Substitutions in a minibinder against bacterial FolD

The target was bacterial FolD, a bifunctional enzyme of folate metabolism. Its site comprised a helix rich in charged side chains and several loops presenting nonpolar surfaces and backbone groups. All structures and binding effects described here were computed, not measured.

Target sequence: MAELLKGKPVVESIAADLAPSIAALKQTGVTPTLAIVRVGERPDDLSYERTARKRAESLGCAVRPFALDAFAPQEELEAVLREVNHDATIHGCLLFRPLPSFIDETQVCELLDPQKDIDGITLASLASVFTDGAVGYPPATAAACMHMLDHYRVPLEGKHVVVVGRSLVVGKPVSMLLLRRNASVTMCHSKTENLPAICRSADVVICATGRARGFGAEFFSPGQTVLDVGINFDASGNLCGDVDFDAVKPIVAAITPVPGGIGTVTTSVTMAHTVAAAQVAEQCASLRL

Starting binder sequence: MANADPNDPNKQKLKAYAEDFEKRSDEMTLEELEASRALIAQIMAYLDSAYGDDKERQYAKEHYGELPDIDEEFLSEEEREALRLLRELMKR

In silico complex, binder last:
């Protein structure tokens, strides 16, 4: 039976790791502060903002909302992003998407200062992930995968990792983060020939395809660690991942569940990136003095 | 999904649930808030996929794998009722 790689212990570990960093920043008069920028009042955006505020407060951090009317012109949103960029008390920024159809989302997203781009939405952040640069942050789900692997002490150096899925929000960035850990990475997708054999050959398999229970027993072998990034509903309407959990759990050494896996970690990663951004900002300020 | 009737009673029910649950913040633990947020996110992703404009549907499709999972242990009975409705609609 596989070990379950649950998300809740990782969330708790991130909070514990952040606590001394936050305390140190606050001793210097710095409160890590996340701006949340939204257009309109979508219930999912408002509920995220509410939960993020409560999580930030429990850590001793702050959230500053920037709410625009649902019909606010693009110029007004651009002005808010410039305000966020220039406010030294704001360290990270989340811009809720999708934006209304009358707003050029690509143009607006690129205005955000990469040093405050804690969810990796700018090209500068993605380029930094590719180049191992110091500016910007990876997308939260890709970073959450790395937090899971680190918490459960999954060996990566010299190991073979198969990543199935090649999106800019998961597959591509997580592949680069794994390469940084000295893993050998095979990136796969729906056109990959002999995918089951490639998956079986890996030490770690990460599934990020959005296909309910698309990875059955034939894709896995004993000793593997499996990260299931997918959040789907199956034909019966039940929440599930990309992996056929019941069929795969008896085979592999470790597997993330759905629910209760990687999908529970992403909000904690957002705060971790905001604290890191505050640390960088404080470092730069002290060097000038 | 094809564009459905914007006056579909099930669309209106899910939308009303999402709006109502969003307003109930003061009495919840962080775990209850996170579960409620996850449910609201799943409802909105479904509504965008089934009833949204082209941009909303494309975004939901491209970012479906980033949706939070739902810890049902921390849902209220009314939230579980909304989840049951969502599950019924997803079956087709």
């Amino acid at each position: 039976m596989a070990e379950l790689l649950k998300g809740k212990p990782v969330v708790e570990s991130i909070a514990a790791d952040l606590a001394p960093s936050i305390a140190a920043l606050k001793q210097t008069g710095v409160t890590p502060t996340l701006a949340i920028v939204r257009v309109g009042e979508r219930p999912d955006d408002l509920s995220y903002e509410r939960t993020a505020r409560k999580r930030a407060e429990s850590l001793g951090c702050a959230v500053r909302p920037f709410a625009l009317d649902a019909f606010a012109p693009q110029e007004e949103l651009e002005a808010v992003l410039r305000e966020v960029n220039h406010d030294a008390t704001i360290h990270g920024c989340l811009l809720f998407r999708p934006l209304p159809s009358f707003i050029d989302e690509t143009q607006v997203c690129e205005l955000l200062d990469p040093q405050k781009d804690i969810d990796g939405i700018t090209l500068a952040s993605l380029a930094s992930v590719f180049t191992d640069g110091a500016v910007g942050y990876p997308p939260a789900t890709a970073a959450a995968c790395m937090h899971m692997l680190d918490h459960y002490r999954v060996p990566l150096e010299g190991k073979h990792v198969v990543v199935v899925g090649r999106s800019l929000v998961v597959g591509k960035p997580v592949s680069m983060l794994l390469l940084r850990r000295n893993a050998s990475v095979t990136m796969c997708h729906s056109k990959t020939e002999n995918l089951p054999a490639i998956c079986r050959s890996a030490d770690v398999v990460i599934c990020a395809t959005g296909r309910a229970r698309g990875f059955g027993a034939e894709f896995f072998s004993p000793g593997q660690t499996v990260l299931d990034v997918g959040i789907n509903f199956d034909a019966s309407g039940n929440l599930c991942g990309d992996v056929d959990f019941d069929a795969v759990k008896p085979i592999v050494a470790a597997i993330t569940p759905v629910p209760g896996g990687i999908g529970t970690v992403t909000t904690s990663v957002t705060m971790a990136h905001t604290v890191a951004a505050a640390q960088v900002a404080e470092q730069c300020a002290s060097l000038r003095l | 999904m094809a564009n459905a009737d914007p006056n579909d009673p099930n669309k209106q029910k899910l939308k009303a649930y999402a709006e109502d649950f969003e307003k109930r913040s003061d009495e919840m633990t962080l775990e209850e808030l996170e579960a409620s947020r996850a449910l609201i996110a799943q409802i909105m992703a479904y509504l965008d996929s089934a009833y949204g404009d082209d941009k909303e549907r494309q975004y939901a499709k491209e970012h479906y794998g980033e949706l939070p999972d739902i810890d049902e242990e921390f849902l209220s009975e009314e939230e579980r009722e909304a989840l049951r409705l969502l599950r019924e609609l997803m079956k087709r």

Each candidate was made from, and compared with, the current lead, initially the 92-residue starting binder. Target residues are labelled as such; all others belong to the binder.

The first candidate had tyrosine in place of Ser25, aspartate in place of Thr29 and phenylalanine in place of Met44. Loop residues Ser25 and Thr29 had grazed target Arg50 and Lys54, respectively; Met44, in helix 2, had rested on target Pro43 and Asp44. For binding, the combination was predicted to be very harmful. No reliable complex emerged, possibly because a rigid ring fitted poorly where flexible methionine had lain.

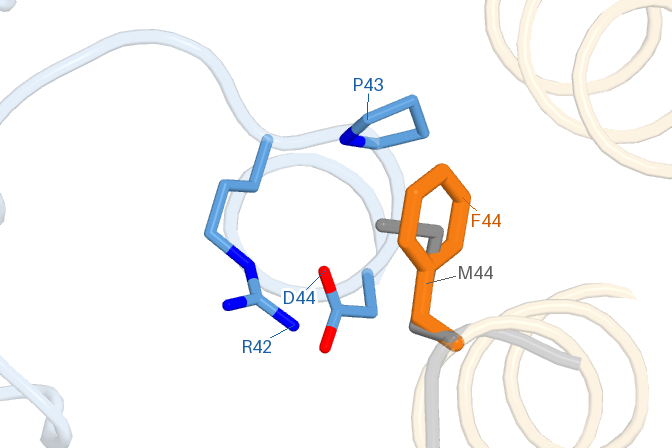
Phenylalanine in place of Met44 near target Arg42, Pro43 and Asp44, with the old side chain gray, the new one orange and target residues blue. Dashes in these pictures mark polar contacts in a single prediction; the text counts only contacts that most of the models share.

The second candidate had tyrosine in place of Phe21, arginine in place of Pro68 and alanine in place of Ile70. Phe21 had lacked steady target contact, while loop residue Pro68 had brushed target Ile231 and Gly263, and Ile70 target Leu239 and Pro259. Modelling suggested a far less potent binder. Its placement was uncertain, perhaps because the proline and isoleucine had shaped their loop.

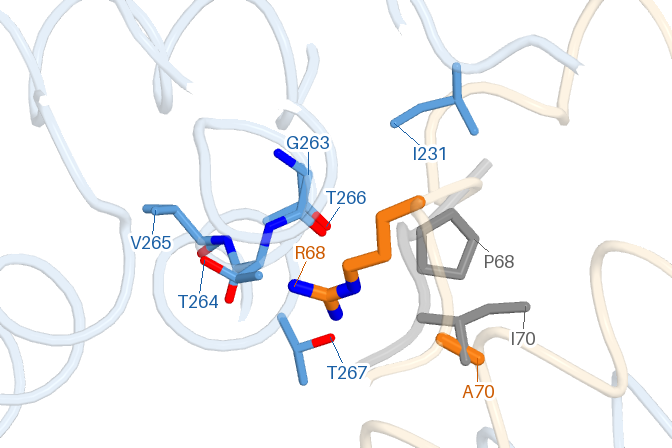
Arginine in place of Pro68 and alanine in place of Ile70, overlaid on the lead's pose near target Ile231 and Gly263.

Next came asparagine in place of Arg37, aspartate in place of Leu67 and isoleucine in place of Pro68. Arg37, in helix 2, had lain across target Ser47, Tyr48 and Thr51; Leu67 and, lightly, Pro68 had met target Ile231. Adding these substitutions was expected to make binding much weaker. Asn37 hydrogen-bonded to target Ser47 but reached no further, and Asp67 and Ile68 made only glancing contacts. Lost reach and nonpolar packing probably contributed.

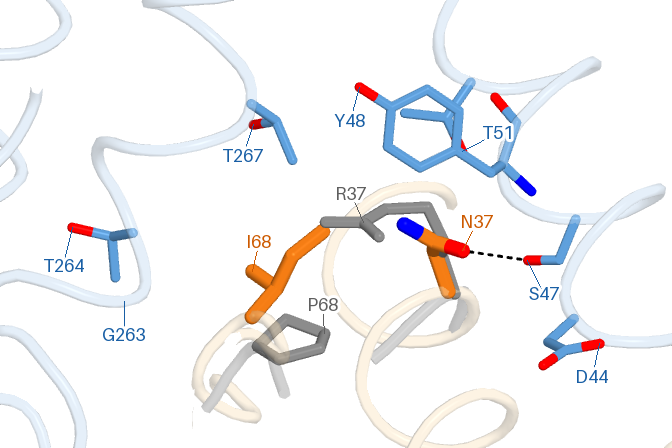
Asparagine in place of Arg37 and isoleucine in place of Pro68, with target Ser47, Tyr48, Thr51 and Gly263.

The fourth candidate had aspartate in place of Glu34, arginine in place of Tyr64 and arginine in place of Met90, in helices 2, 3 and 4. Glu34 had formed a salt bridge with target Arg55, Tyr64 had touched target Ile231 and Asn232, and Met90 target Phe233. For binding, the set was predicted to be beneficial, and it became the current lead. Asp34 kept the bridge, Arg64 lay against target Ile231 and Phe233, and Arg90 retained target Phe233 while hydrogen-bonding to the backbone of target Gly237. Elsewhere, Arg87 gained a hydrogen bond to target Asn238, although Glu56 lost its bridge to target Arg42. Arginine may have suited this target loop by combining a nonpolar stem with a polar tip, but no substitution was isolated.

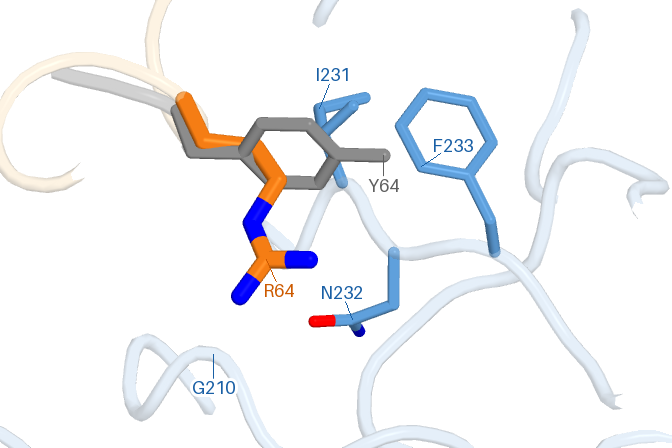
Arginine in place of Tyr64, with target Ile231, Asn232 and Phe233.

The fifth candidate had glutamate in place of Asp34, arginine in place of Tyr59 and methionine in place of Arg90. Two were reversions, facing target Arg55 and Phe233; Tyr59, in helix 3, had rested on target Arg97 and Pro98. The changes rendered the modelled binder far less potent, and no dependable pose was found. Since the starting binder had accommodated both restored residues, suspicion fell on exchanging a ring for positive charge beside target Arg97.

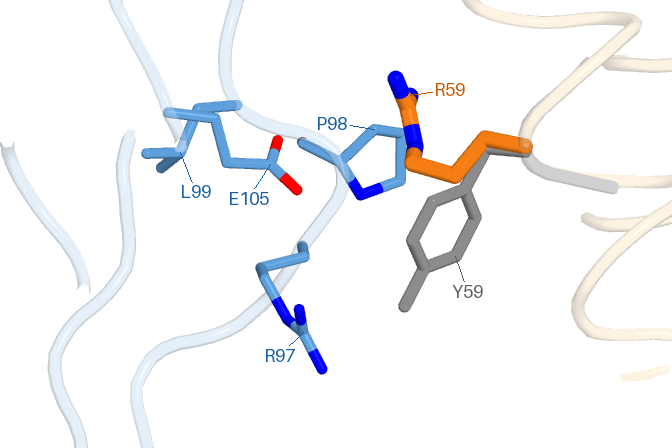
Arginine in place of Tyr59, overlaid on the lead's pose near target Arg97 and Pro98.

The sixth candidate had phenylalanine in place of Glu56, aspartate in place of Arg64 and asparagine in place of Arg87. Glu56 had skimmed target Arg42, Arg64 had covered target Ile231 and Phe233, and Arg87 had hydrogen-bonded to target Asn238. Adding these was expected to weaken binding greatly. The complex was unresolved; the shorter residues at 64 and 87 may have fallen short of the target loop.

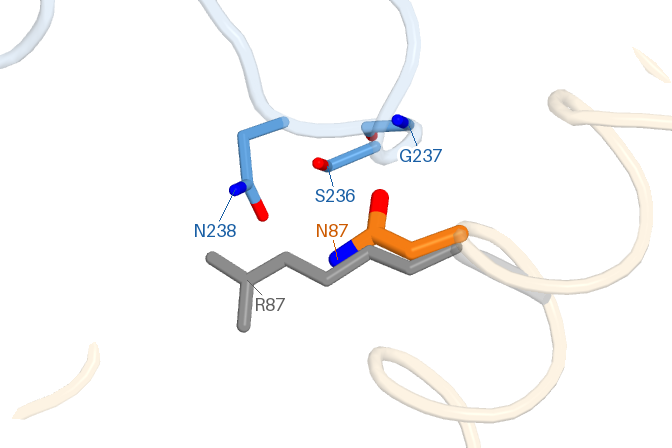
Asparagine in place of Arg87, overlaid on the lead's pose near target Gly237 and Asn238.

Next came isoleucine in place of Glu22, phenylalanine in place of Asp34 and tyrosine in place of Phe74. Glu22, in helix 1, had paired with target Arg50 and Asp34 with target Arg55; Phe74 had no steady target partner. The computed effect on binding was very harmful. Ile22 touched target Leu46 and Phe34 target Arg55, while Tyr74 stayed unengaged. Nonpolar contact apparently could not replace the salt bridges.

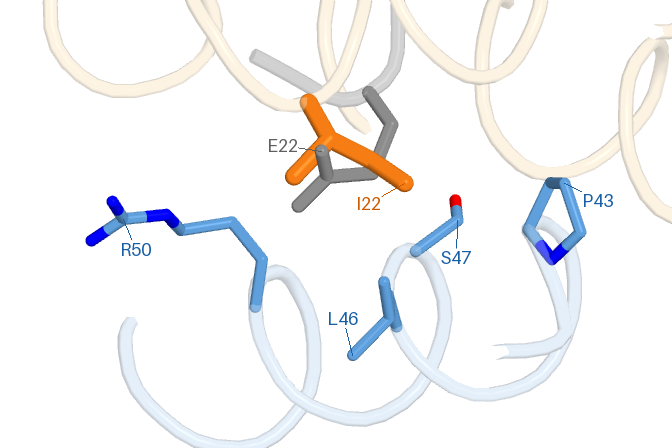
Isoleucine in place of Glu22, with target Pro43, Leu46 and Arg50.

The eighth candidate had glutamine in place of Asp34, glutamate in place of Asp48 and tryptophan in place of Glu66. The aspartates had bridged to target Arg55 and Arg42, respectively, and Glu66 had grazed target Thr141 and Val169. Predicted potency fell sharply. Glu48 kept its bridge and Trp66 settled against target Val169, Val170, Ala208 and Thr209, but Gln34 formed no bridge and binder Lys55 lost its bridge to target Glu105. These losses plausibly outweighed the added packing.

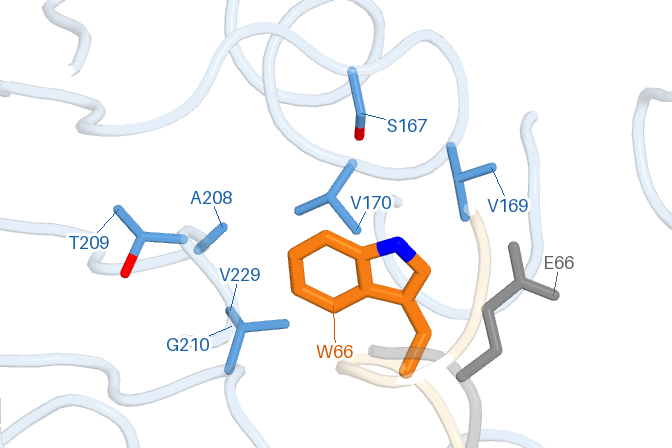
Tryptophan in place of Glu66, with target Val169, Val170, Ala208 and Thr209.

The ninth candidate had leucine in place of Arg24, histidine in place of Leu67 and leucine in place of Phe74, all in loops. Arg24 had brushed target Arg50, and only Leu67 had made firm contact, with target Ile231 and Phe233. Adding these was expected to make binding much weaker. The binder could not be placed reliably, perhaps because polar histidine suited that nonpolar patch poorly.

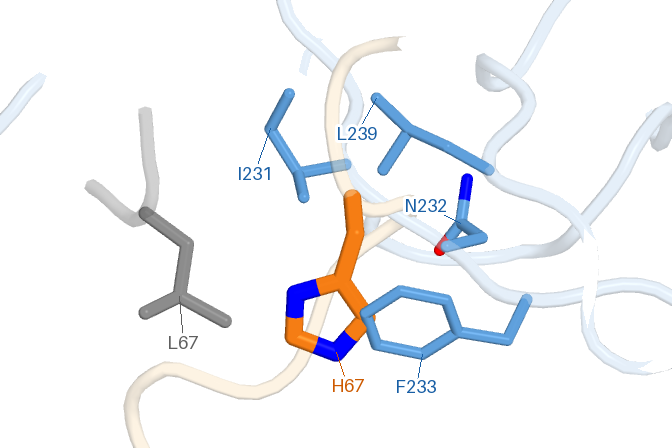
Histidine in place of Leu67, overlaid on the lead's pose near target Ile231 and Phe233.

The tenth candidate had phenylalanine in place of Leu30 and methionine in place of both Tyr59 and Leu67. Leu30 had touched target Lys54 and Arg55, Tyr59 target Arg97 and Pro98, and Leu67 target Ile231 and Phe233. For binding, this was predicted to be very harmful. No convincing pose remained, suggesting that shape, or the tyrosine's hydrogen bond to the backbone of target Arg97, mattered beyond hydrophobicity.

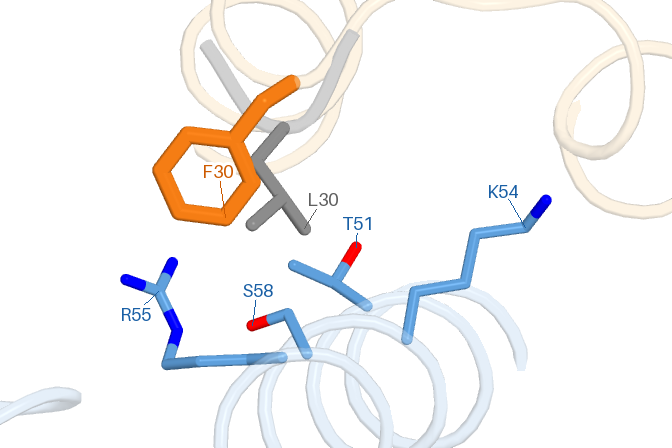
Phenylalanine in place of Leu30, overlaid on the lead's pose near target Lys54 and Arg55.

Next came tryptophan in place of Lys23, arginine in place of Ser25 and phenylalanine in place of Lys91. Lys23 had no steady target contact, Ser25 had hydrogen-bonded to target Arg50, and Lys91 had touched target Ser236. Modelling suggested a much less potent binder. Its position was ill defined, and repulsion between Arg25 and target Arg50 was one possible cause.

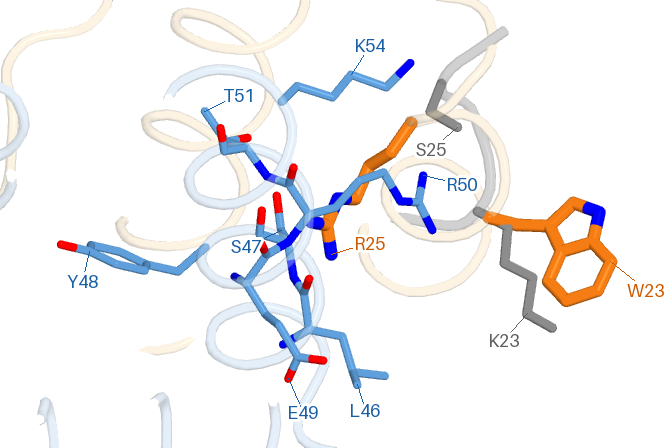
Arginine in place of Ser25 and tryptophan in place of Lys23, overlaid on the lead's pose near target Leu46, Arg50 and Lys54.

The twelfth candidate had glutamate in place of Ala18, tryptophan in place of Met44 and alanine in place of Arg87. Ala18 and Met44 had both met target Pro43, and Arg87 target Gly237 and Asn238. Adding these was expected to weaken binding severely. No trustworthy complex resulted, conceivably through crowding around target Pro43 and loss of the arginine's hydrogen bond.

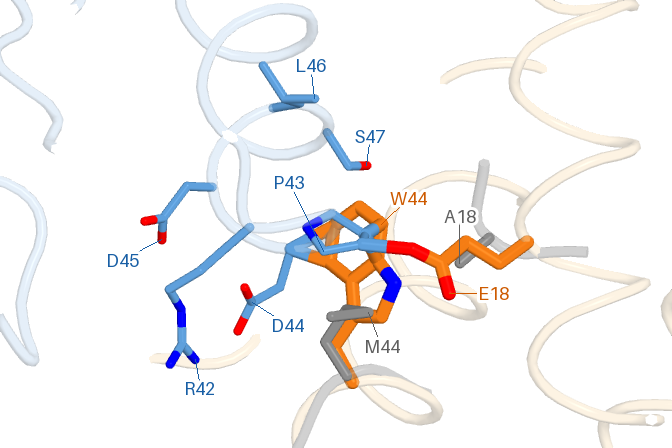
Tryptophan in place of Met44 and glutamate in place of Ala18, with target Arg42, Pro43 and Asp44.

The thirteenth candidate had arginine in place of Glu22, alanine in place of Leu30 and glutamine in place of Arg87. The old residues' partners had included target Arg50, Lys54 and Asn238, respectively. The predicted effect on binding was very harmful. The pose was indeterminate; reversing the charge opposite target Arg50 probably contributed, as may shortening the other side chains.

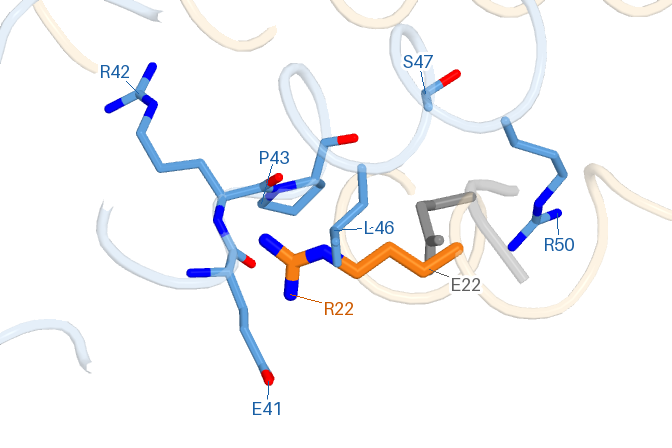
Arginine in place of Glu22, overlaid on the lead's pose near target Pro43, Leu46 and Arg50.

The fourteenth candidate had arginine in place of Lys55, glutamate in place of Gln58 and arginine in place of Lys91. Lys55, in helix 3, had bridged to target Glu105 and hydrogen-bonded to the backbone of target Leu99 and Pro100. Gln58 had no steady target contact, and Lys91 had touched target Ser236. The changes rendered the modelled binder more potent, and it became the current lead. Binder Arg55 kept the lysine's interactions, added a hydrogen bond to the backbone of target Ile103, and lay against target Pro98 and Ser101. Glu58 remained unengaged, Arg91 stayed on target Ser236, and Glu56 regained its bridge to target Arg42. The broader hydrogen-bonding group at position 55 was the likeliest explanation, although it was not tested alone.

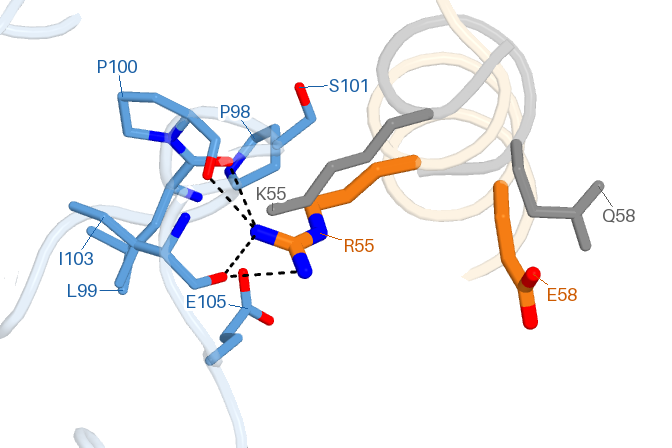
Arginine in place of Lys55 and glutamate in place of Gln58, with target Leu99, Pro100, Ile103 and Glu105.

Next came tyrosine in place of Ser25 and isoleucine in place of both Met44 and Arg64. Ser25 had touched target Arg50, Met44 target Pro43 and Asp44, and Arg64 target Ile231. Adding these was expected to make binding much weaker. The new residues kept those partners, so their contacts did not explain the result, although Glu22 and binder Arg55 lost some packing.

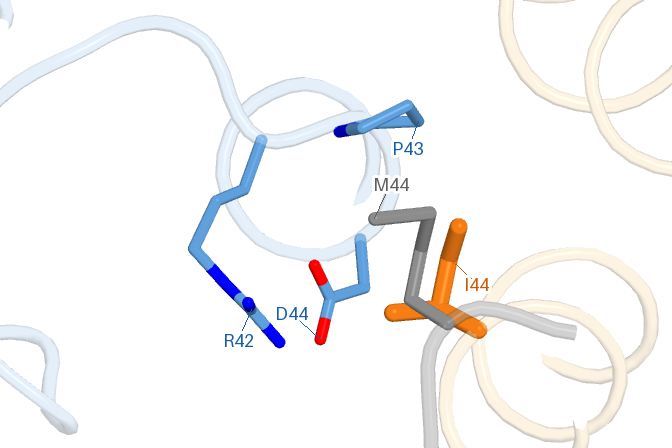
Isoleucine in place of Met44, with target Arg42, Pro43 and Asp44.

The sixteenth candidate had aspartate in place of Glu19, phenylalanine in place of His63 and alanine in place of Gly65. Glu19 had rested on target Pro43; His63 had skimmed target Arg97 and Val169, and Gly65 target Val229 and Ile231. For binding, the set was predicted to be very harmful. No reliable arrangement emerged, perhaps because the end of helix 3 could not accommodate extra bulk.

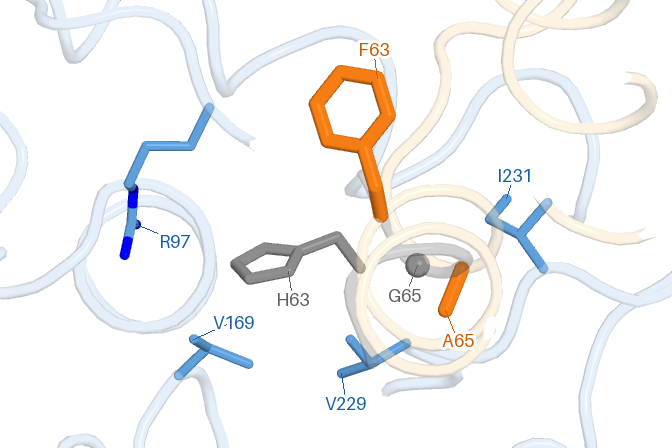
Phenylalanine in place of His63 and alanine in place of Gly65, overlaid on the lead's pose near target Arg97, Val169, Val229 and Ile231.

The seventeenth candidate had valine in place of Ala41, methionine in place of Gln42 and arginine in place of Asp69. Ala41 had grazed target Asp44, Gln42 had met target Phe233, and Asp69 target Pro259. Modelling suggested a far less potent binder. Those contacts persisted and others formed with target Glu105, but Asp34 lost its bridge to target Arg55 and Ile40 left target Ser47, possibly reflecting a shift of helix 2.

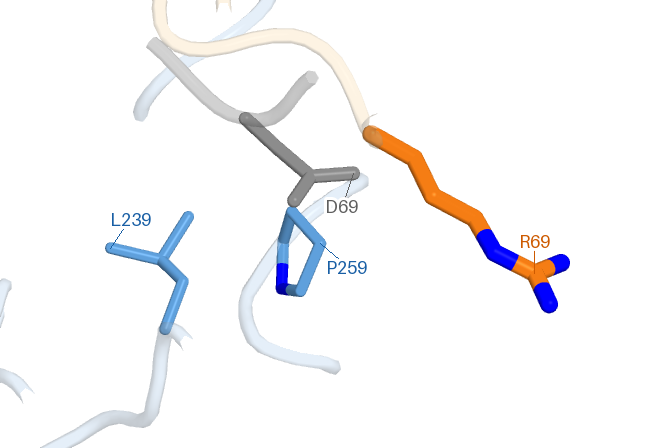
Arginine in place of Asp69, with target Leu239 and Pro259.

The best design overall was the fourteenth candidate, which carried Asp34, Arg64 and Arg90 forward and added binder Arg55, Glu58 and Arg91. It was predicted to bind better than the starting binder, with a confidently modelled interface.

Final binder sequence: MANADPNDPNKQKLKAYAEDFEKRSDEMTLEELDASRALIAQIMAYLDSAYGDDREREYAKEHRGELPDIDEEFLSEEEREALRLLRELRRR

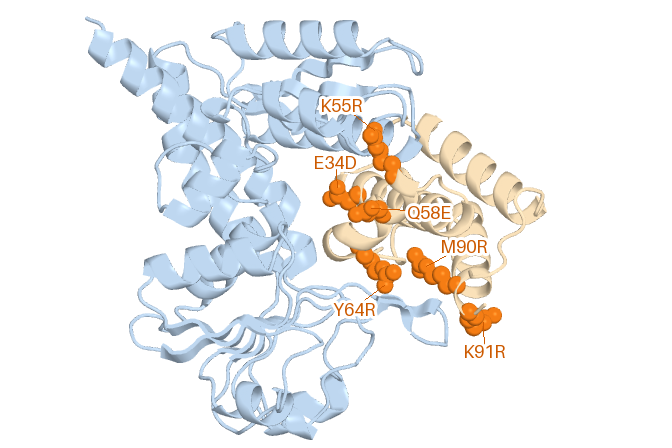
The final complex, with the target pale blue, the binder pale orange and side chains differing from the start as orange spheres.

Because substitutions were always grouped, preferences at single positions remained inferences. The predictions favored acidic binder residues opposite the target's arginines: Glu22 at target Arg50, Asp34 at target Arg55, and Asp48 and Glu56 at target Arg42. They favored long, hydrogen-bonding arginines at binder position 37 along the target helix, at 55 beside target Glu105 and the neighboring backbone, and at 64, 87, 90 and 91 along target Ile231 to Asn238. Packing was best served by Ala18, Ile40 and Met44 around target Pro43, Leu30 at target Lys54, Tyr59 at target Arg97 and Pro98, and Leu67 at target Phe233. The predictions disfavored combinations that removed the acid at binder position 22 or 34, shortened Arg37, Arg64 or Arg87, enlarged Ser25, put a ring or branch at 44, or replaced Leu30, Tyr59 or Leu67, even with another nonpolar residue.